The starting design was an 82-residue helical minibinder with an acidic N-terminal tail, and modelling could not place it on its target with any certainty. That target was the DNA-binding protein HU from Pilibacter termitis.

Target sequence: MIGKQELVEELANRTGLSKKEAKLAHETIFQLIQEQLAKGKRVKLVGFGAFFVKTRVAHIGIHPTTRERIQVPETNVPLFRPGTHLRKAINQRGVE

Starting design: DDDEDDEDDEEFNLKLALTLAKRLAEQSKSKKVAAAIAILWVEMTMSPKGRKKAKKIIKKALKKSKDAKDFVKEMKKALEES

All structures, and the effect of each change on binding, were computed rather than measured. In each round a script altered the running best, which was at first the starting design.

## Round 1: F12W

Following F12W, the complex showed essentially unchanged predicted binding. The larger aromatic ring in the binder's first helix left it without a reliable placement, so there were no contacts to compare. The change was not kept.

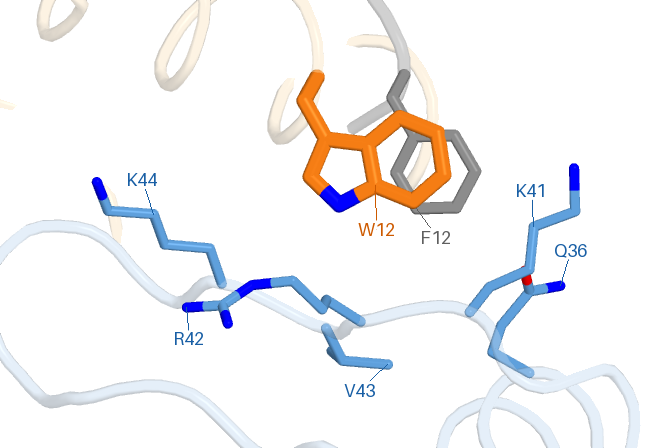
F12W near target Gln36 and Lys41 to Lys44, with the old side chain in gray, the new one in orange and target residues in blue. The close-ups each come from a single predicted structure, whose polar contacts are dashed; the text follows the consensus of the predictions, so the two can differ.

## Round 2: R23T/S28Q

Given R23T/S28Q, the variant was expected to fall short of the running best in binding the target. The first helix lost a positive charge and gained a longer polar side chain. Neither design had a dependable pose, so contacts could not explain the decline, and the pair was dropped.

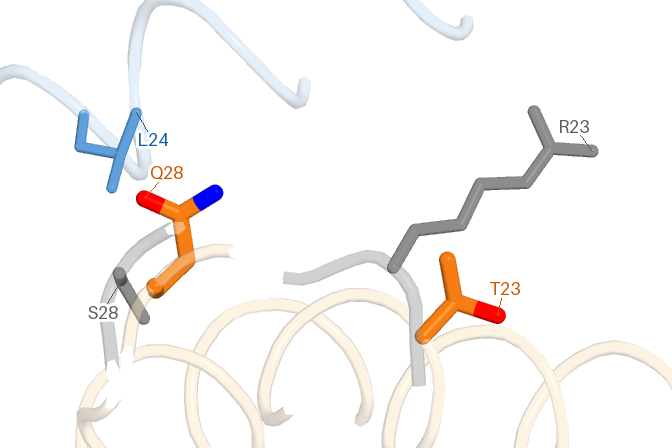
R23T/S28Q near target Leu24, with the old binder laid onto the new pose.

## Round 3: L20I/L24V

The L20I/L24V variant was predicted to bind about as well as the running best. Two leucines of the first helix became β-branched residues, still hydrophobic but different in shape. The binder's position remained uncertain, and the starting design stayed.

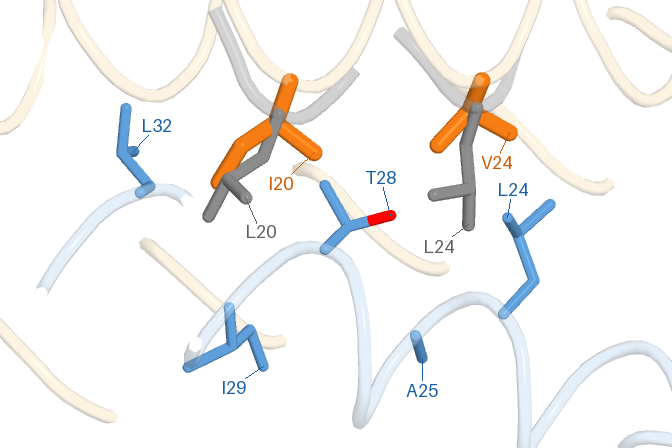
L20I/L24V beside target Leu24, Ala25, Thr28, Ile29 and Leu32.

## Round 4: D3L/Q27K/I37T

When D3L/Q27K/I37T was put into the binder, predicted affinity rose sharply, and a well-defined pose appeared. In the tail, Leu3 made a backbone hydrogen bond to target Lys44 and lay against target Gly49 and Arg81. In the first helix, Lys27 rested on target Leu24 and hydrogen-bonded to target Thr28. In the second, Thr37 met target Ala25 and Ile29.

Leucine may have given the charged tail a nonpolar foothold, and threonine may have fitted the target helix better than the bulkier isoleucine, but the contributions could not be separated. All three changes were carried forward.

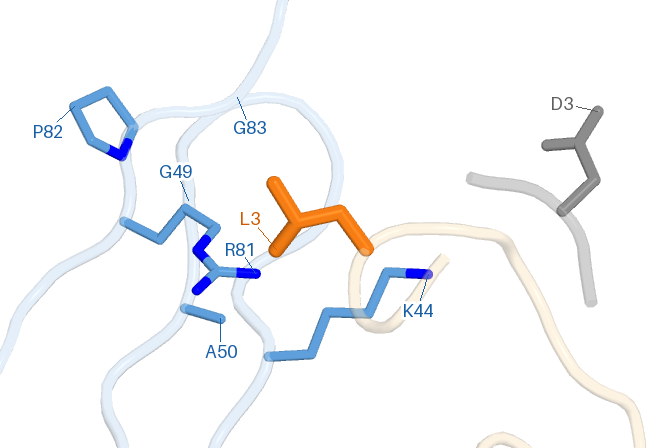
D3L among target Lys44, Gly49, Ala50 and Arg81 to Gly83, with the old binder laid onto the new pose.

## Round 5: D1E/E4G/K32L

Placed in the running best, D1E/E4G/K32L appeared unfavorable to modelled binding. Binder position 1 had no stable contact before or after, Gly4 lost the glutamate's faint touch on target Lys44, and Leu32 in the second helix lost the lysine's packing against target Leu17. Either loss could have mattered, and the set was discarded.

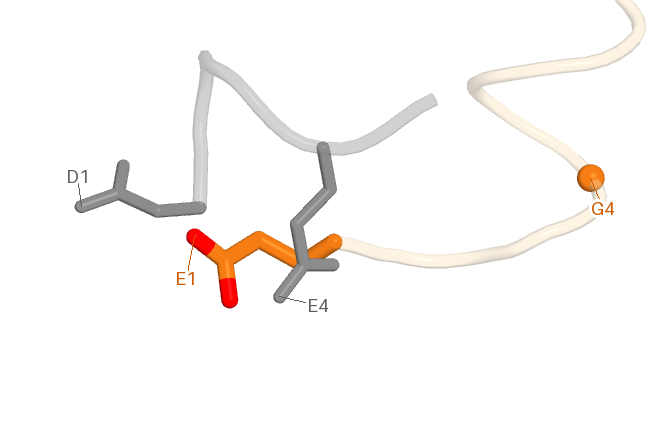
D1E/E4G, with the old binder laid onto the new pose and no target residue close enough to draw.

## Round 6: W41H/T45D

Following W41H/T45D, the complex showed greatly impaired predicted binding and no longer had a clear pose. In the second helix, Trp41 had covered target Ile29, Leu32 and Ile33, while Thr45 had grazed target Lys44, Leu45 and Val46. A smaller, more polar ring and a new charge probably suited this largely hydrophobic surface poorly. Neither was kept.

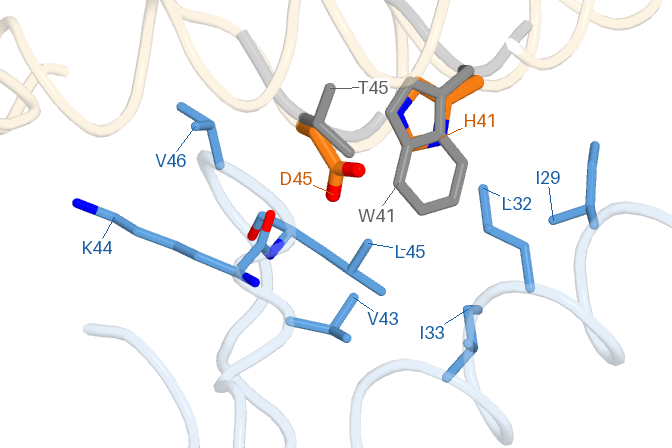
W41H/T45D laid onto the earlier pose, near target Ile29, Leu32, Ile33 and Val43 to Val46.

## Round 7: S28A/L40M/R51G

Given S28A/L40M/R51G, the variant was expected to bind far less well than the running best, and it was set aside. Leu40 of the second helix had nestled against target Leu11, Thr15 and Ile29, whereas binder Ser28 and Arg51 had only brushed target Leu24 and Val46, respectively. The variant could not be placed reliably. Flexible methionine may have filled the leucine's site poorly, or glycine may have weakened the third helix.

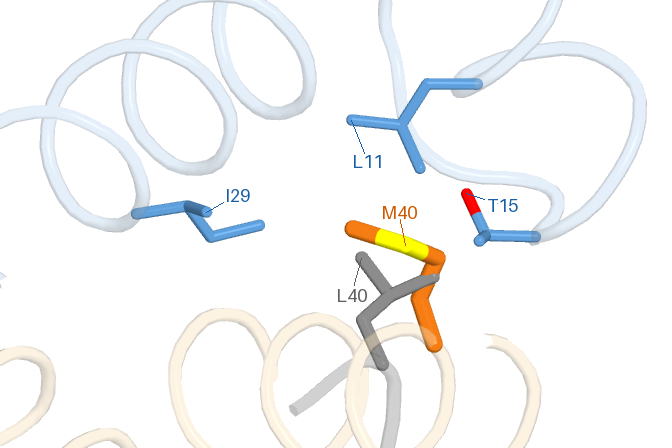
L40M beside target Leu11, Thr15 and Ile29.

## Round 8: M44R

For the M44R variant, the prediction was much weaker binding. Met44, in the second helix, had leaned on target Ile29 and shared a backbone-to-backbone hydrogen bond with target Val46. Arginine kept that bond but lost the packing, and the bond from binder Lys27 to target Thr28 also disappeared. This single change, which was rejected, suggested that the site needed a nonpolar side chain as well as the backbone pairing.

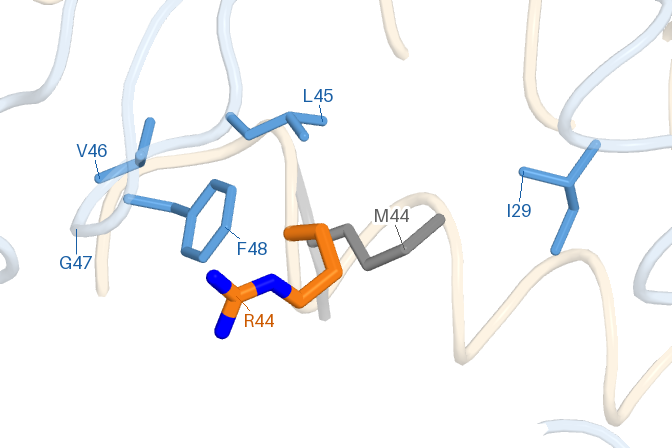
M44R near target Ile29 and Leu45 to Phe48.

## Round 9: T37V

When T37V was introduced, computed affinity fell. Valine is about the size of threonine, with a methyl in place of the hydroxyl, yet it held only target Ala25 and lost target Ile29. Binder Trp41 gained a contact with target Val43, which did not make up the difference. The hydroxyl may have helped seat the second helix, although no hydrogen bond from it to the target was seen. Thr37 stayed.

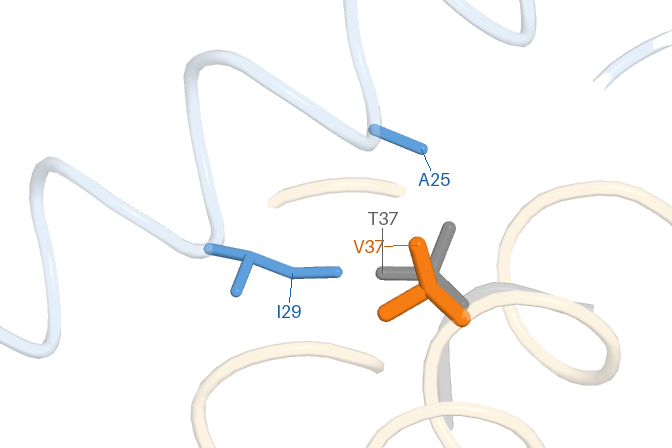
T37V facing target Ala25 and Ile29.

## Round 10: D5A/L20F/M44A

In the running best, D5A/L20F/M44A seemed highly unfavorable to predicted binding and was not adopted. The pose became uncertain after three contact sites were altered at once. Binder Asp5 had formed a salt bridge with target Lys44, binder Leu20 had fitted among target Thr28, Ile29 and Leu32, and binder Met44 had reached target Ile29. Alanine offers neither charge nor reach, and phenylalanine may have crowded the leucine's site.

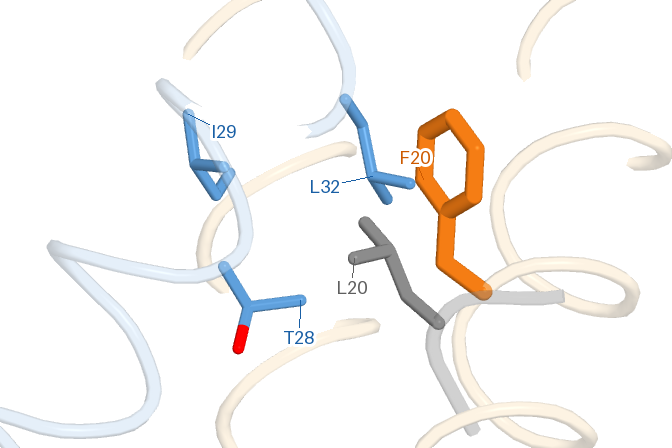
L20F beside target Thr28, Ile29 and Leu32.

## Round 11: K27L/M46V

Following K27L/M46V, the modelled complex showed severely impaired binding, with no settled arrangement. Leucine could not reproduce the side-chain hydrogen bond from binder Lys27 to target Thr28. Binder Met46 had only skimmed target Val46, but a β-branched residue there may have distorted the loop after the second helix. The cause remained unresolved, and both changes were dropped.

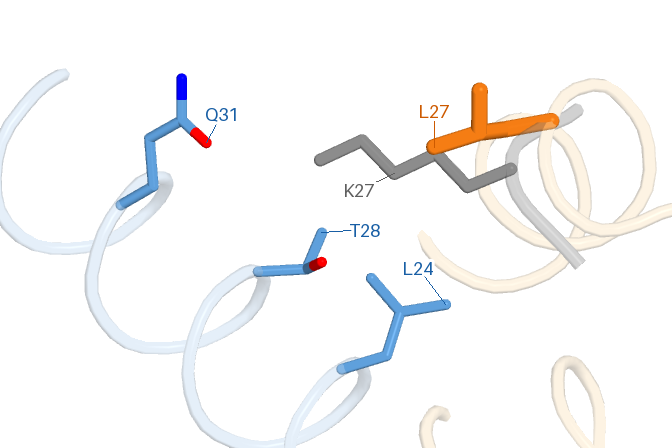
K27L laid onto the earlier pose, near target Leu24, Thr28 and Gln31.

## Round 12: L16S/L20P/A36E

Given L16S/L20P/A36E, the variant was expected to fall far short of the running best, and it was discarded. Binder Leu16 had covered target Leu32 and Gln36, but serine scarcely reached the former. Pro20 retained target Leu32 while losing target Thr28 and Ile29, and probably strained the first helix. In the second, Glu36 traded alanine's packing on target Leu17 for glancing contacts with target Thr15 and Leu17. Binder Lys27 also lost its hydrogen bond, and binder Thr37 its contact with target Ile29.

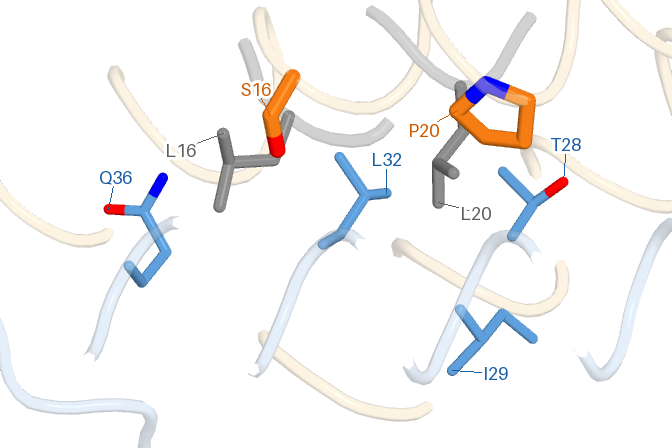
L16S/L20P near target Thr28, Ile29, Leu32 and Gln36.

## Round 13: L3Q/T37I

The L3Q/T37I variant was predicted to bind much more weakly. Gln3 lost the tail's contacts with target Lys44, Gly49 and Arg81. Ile37 added target Thr28 to its neighbors, and binder Trp41 reached target Val43, but binder Lys27 lost its hydrogen bond. The extra packing did not rescue a variant that may have suffered from a loosened tail, excess bulk at position 37 or both. The running best stood.

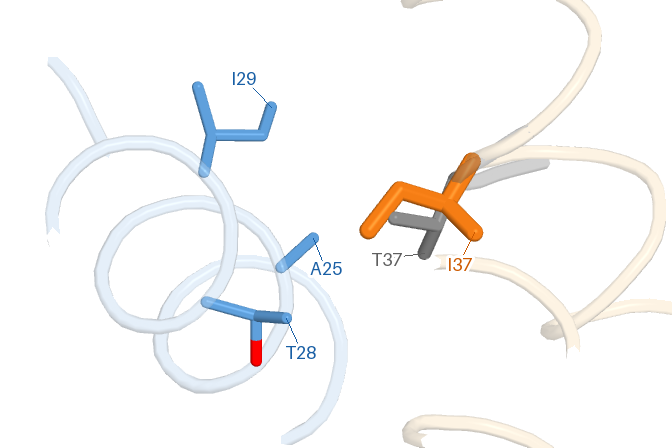
T37I beside target Ala25, Thr28 and Ile29.

## Round 14: L24A/M44K

When L24A/M44K entered the binder, predicted affinity dropped steeply and the pose became indeterminate. Binder Leu24 had lain against target Leu24 and Thr28, and alanine offered less surface there. Lysine put a charge where methionine had met target Ile29, echoing M44R, though the alanine may have contributed too. The pair was not retained.

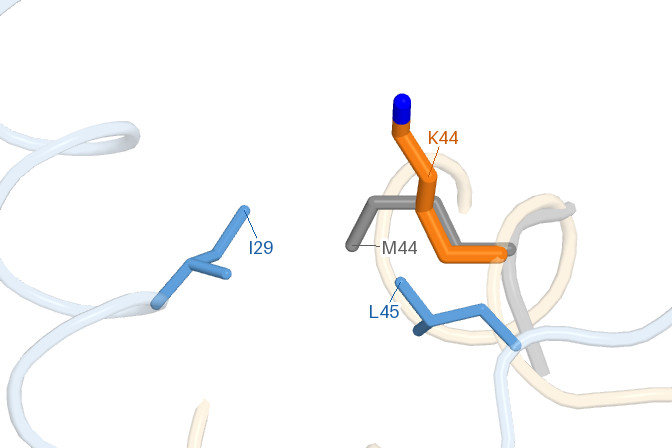
M44K laid onto the earlier pose, near target Ile29 and Leu45.

## Round 15: L3Y

Placed in the running best, L3Y seemed inconsequential for computed binding. Tyr3 kept the backbone hydrogen bond to target Lys44, spread over target Lys44, Ala50, Arg81, Pro82 and Gly83, and hydrogen-bonded to the backbone of that arginine. The site evidently had room for a ring, but the contacts did not explain why the broader footprint brought no gain. Leu3 remained.

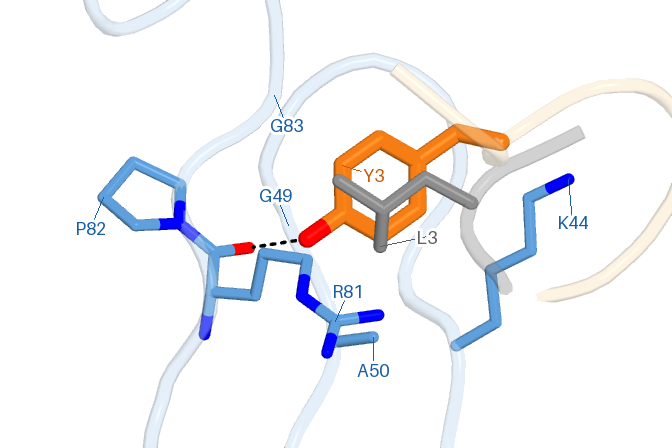
L3Y among target Lys44, Gly49, Ala50 and Arg81 to Gly83.

## Round 16: W41H

Following W41H alone, the complex showed greatly impaired predicted binding and lost its defined pose. Histidine was thus enough to cause a large decline without the T45D of round 6. Its small, polar ring probably could not replace the broad indole surface over target Ile29, Leu32 and Ile33. Trp41 was kept.

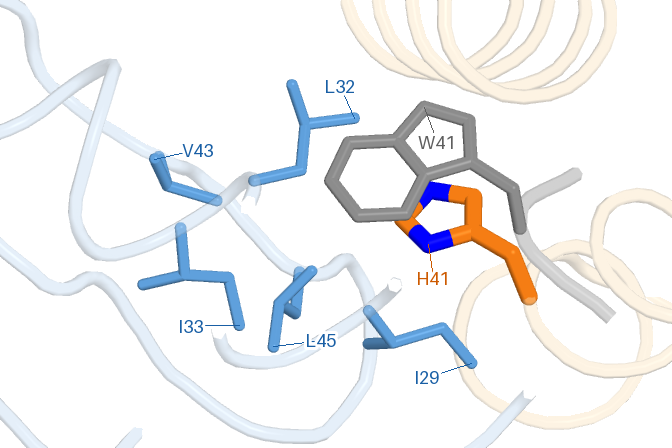
W41H near target Ile29, Leu32, Ile33, Val43 and Leu45.

## Round 17: L24V

Given L24V, the variant was expected to surpass the running best in binding, and it was carried forward. In the first helix, Val24 kept target Thr28 but no longer packed against target Leu24, and binder Lys27 lost its hydrogen bond, which was therefore dispensable here. These losses did not explain the gain, although the shorter side chain may have let the helices settle more comfortably. The same change had brought no benefit in round 3, alongside L20I in a design without a clear pose.

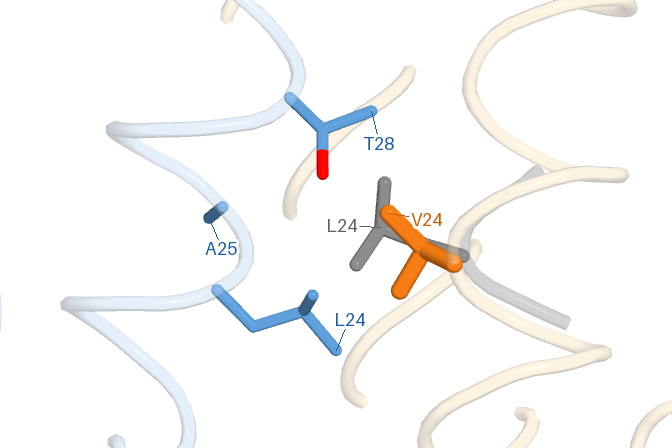
L24V facing target Leu24, Ala25 and Thr28.

## Round 18: A36T/S47A

For the A36T/S47A variant, the prediction was stronger binding, and it became the running best. Thr36 preserved the contact with target Leu17 and extended to target Thr15, while Ala47 lightly met target Val46 from a loop position that had made no stable contact. Elsewhere, binder Leu3 gained packing on target Lys44, and binder Phe12 left target Gln36. Threonine plausibly filled space at the end of the target helix, but neither change was tested alone.

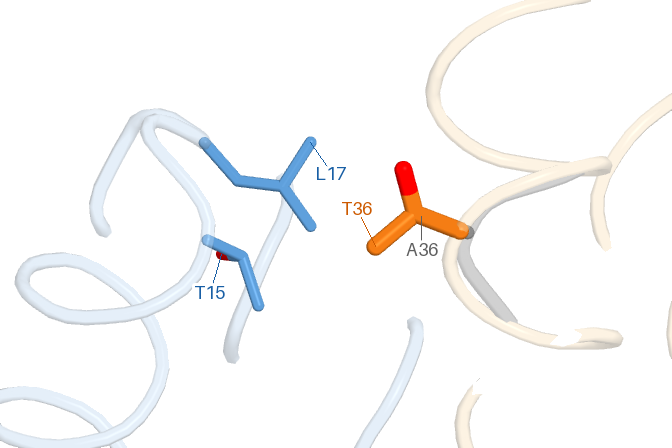
A36T beside target Thr15 and Leu17.

## Round 19: L3Y/K32V/M46L

When L3Y/K32V/M46L was put into the binder, predicted affinity held about level. Tyr3 lost the backbone hydrogen bond and merely grazed target Lys44, Val32 gave up faint contacts with target Gly16 and Leu17, and Leu46 brushed target Val46 as methionine had. These peripheral positions appeared tolerant in this setting, but the changes were not adopted.

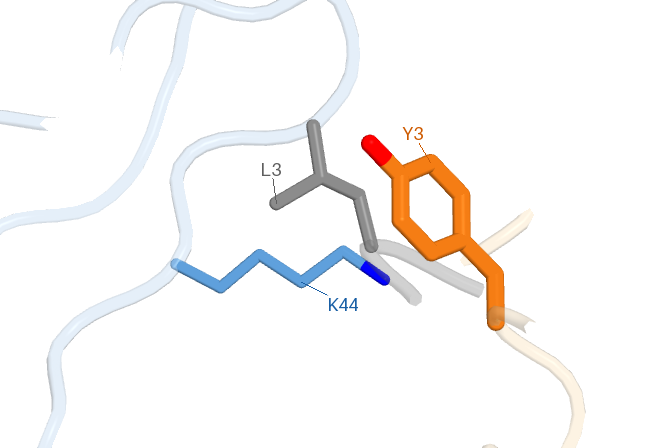
L3Y near target Lys44, with the old binder laid onto the new pose.

## The final design

The best design overall was that of round 18, carrying D3L/L24V/Q27K/A36T/I37T/S47A. It was predicted to bind far better than the start, through a confidently modelled interface.

Final sequence: DDLEDDEDDEEFNLKLALTLAKRVAEKSKSKKVAATTAILWVEMTMAPKGRKKAKKIIKKALKKSKDAKDFVKEMKKALEES

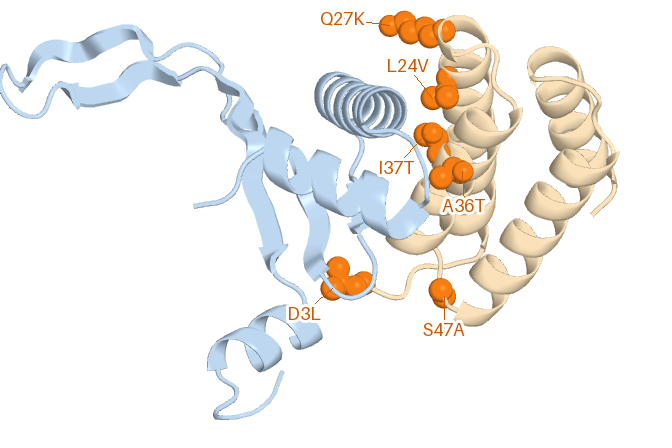
The whole final complex, with the target in pale blue, the binder in pale orange and side chains that differ from the start as orange spheres.

The predictions favored a binder that laid two helices over the hydrophobic surface around target Ile29 and Leu32. The clearest requirements, each supported by a single change, lay in the binder's second helix: a large aromatic residue at 41, nonpolar methionine rather than a charged residue at 44, and threonine rather than valine at 37. In the first helix, compact valine was preferred to leucine at 24 once a pose was established. Binder Leu16, Leu20 and Leu40 completed the nonpolar core, and Thr36 reached target Thr15 and Leu17, though the evidence for these came from combined changes.

At the margins, binder Arg23 formed a salt bridge with target Glu35, binder Lys27 lay against target Leu24, and the backbones of binder Leu3 and Met44 bonded to target Lys44 and Val46, respectively. Either leucine or tyrosine served at position 3. The predictions disfavored variants that brought charge into the core, shrank its large side chains or put proline in a contacting helix, and they did not reward additional contacts for their own sake.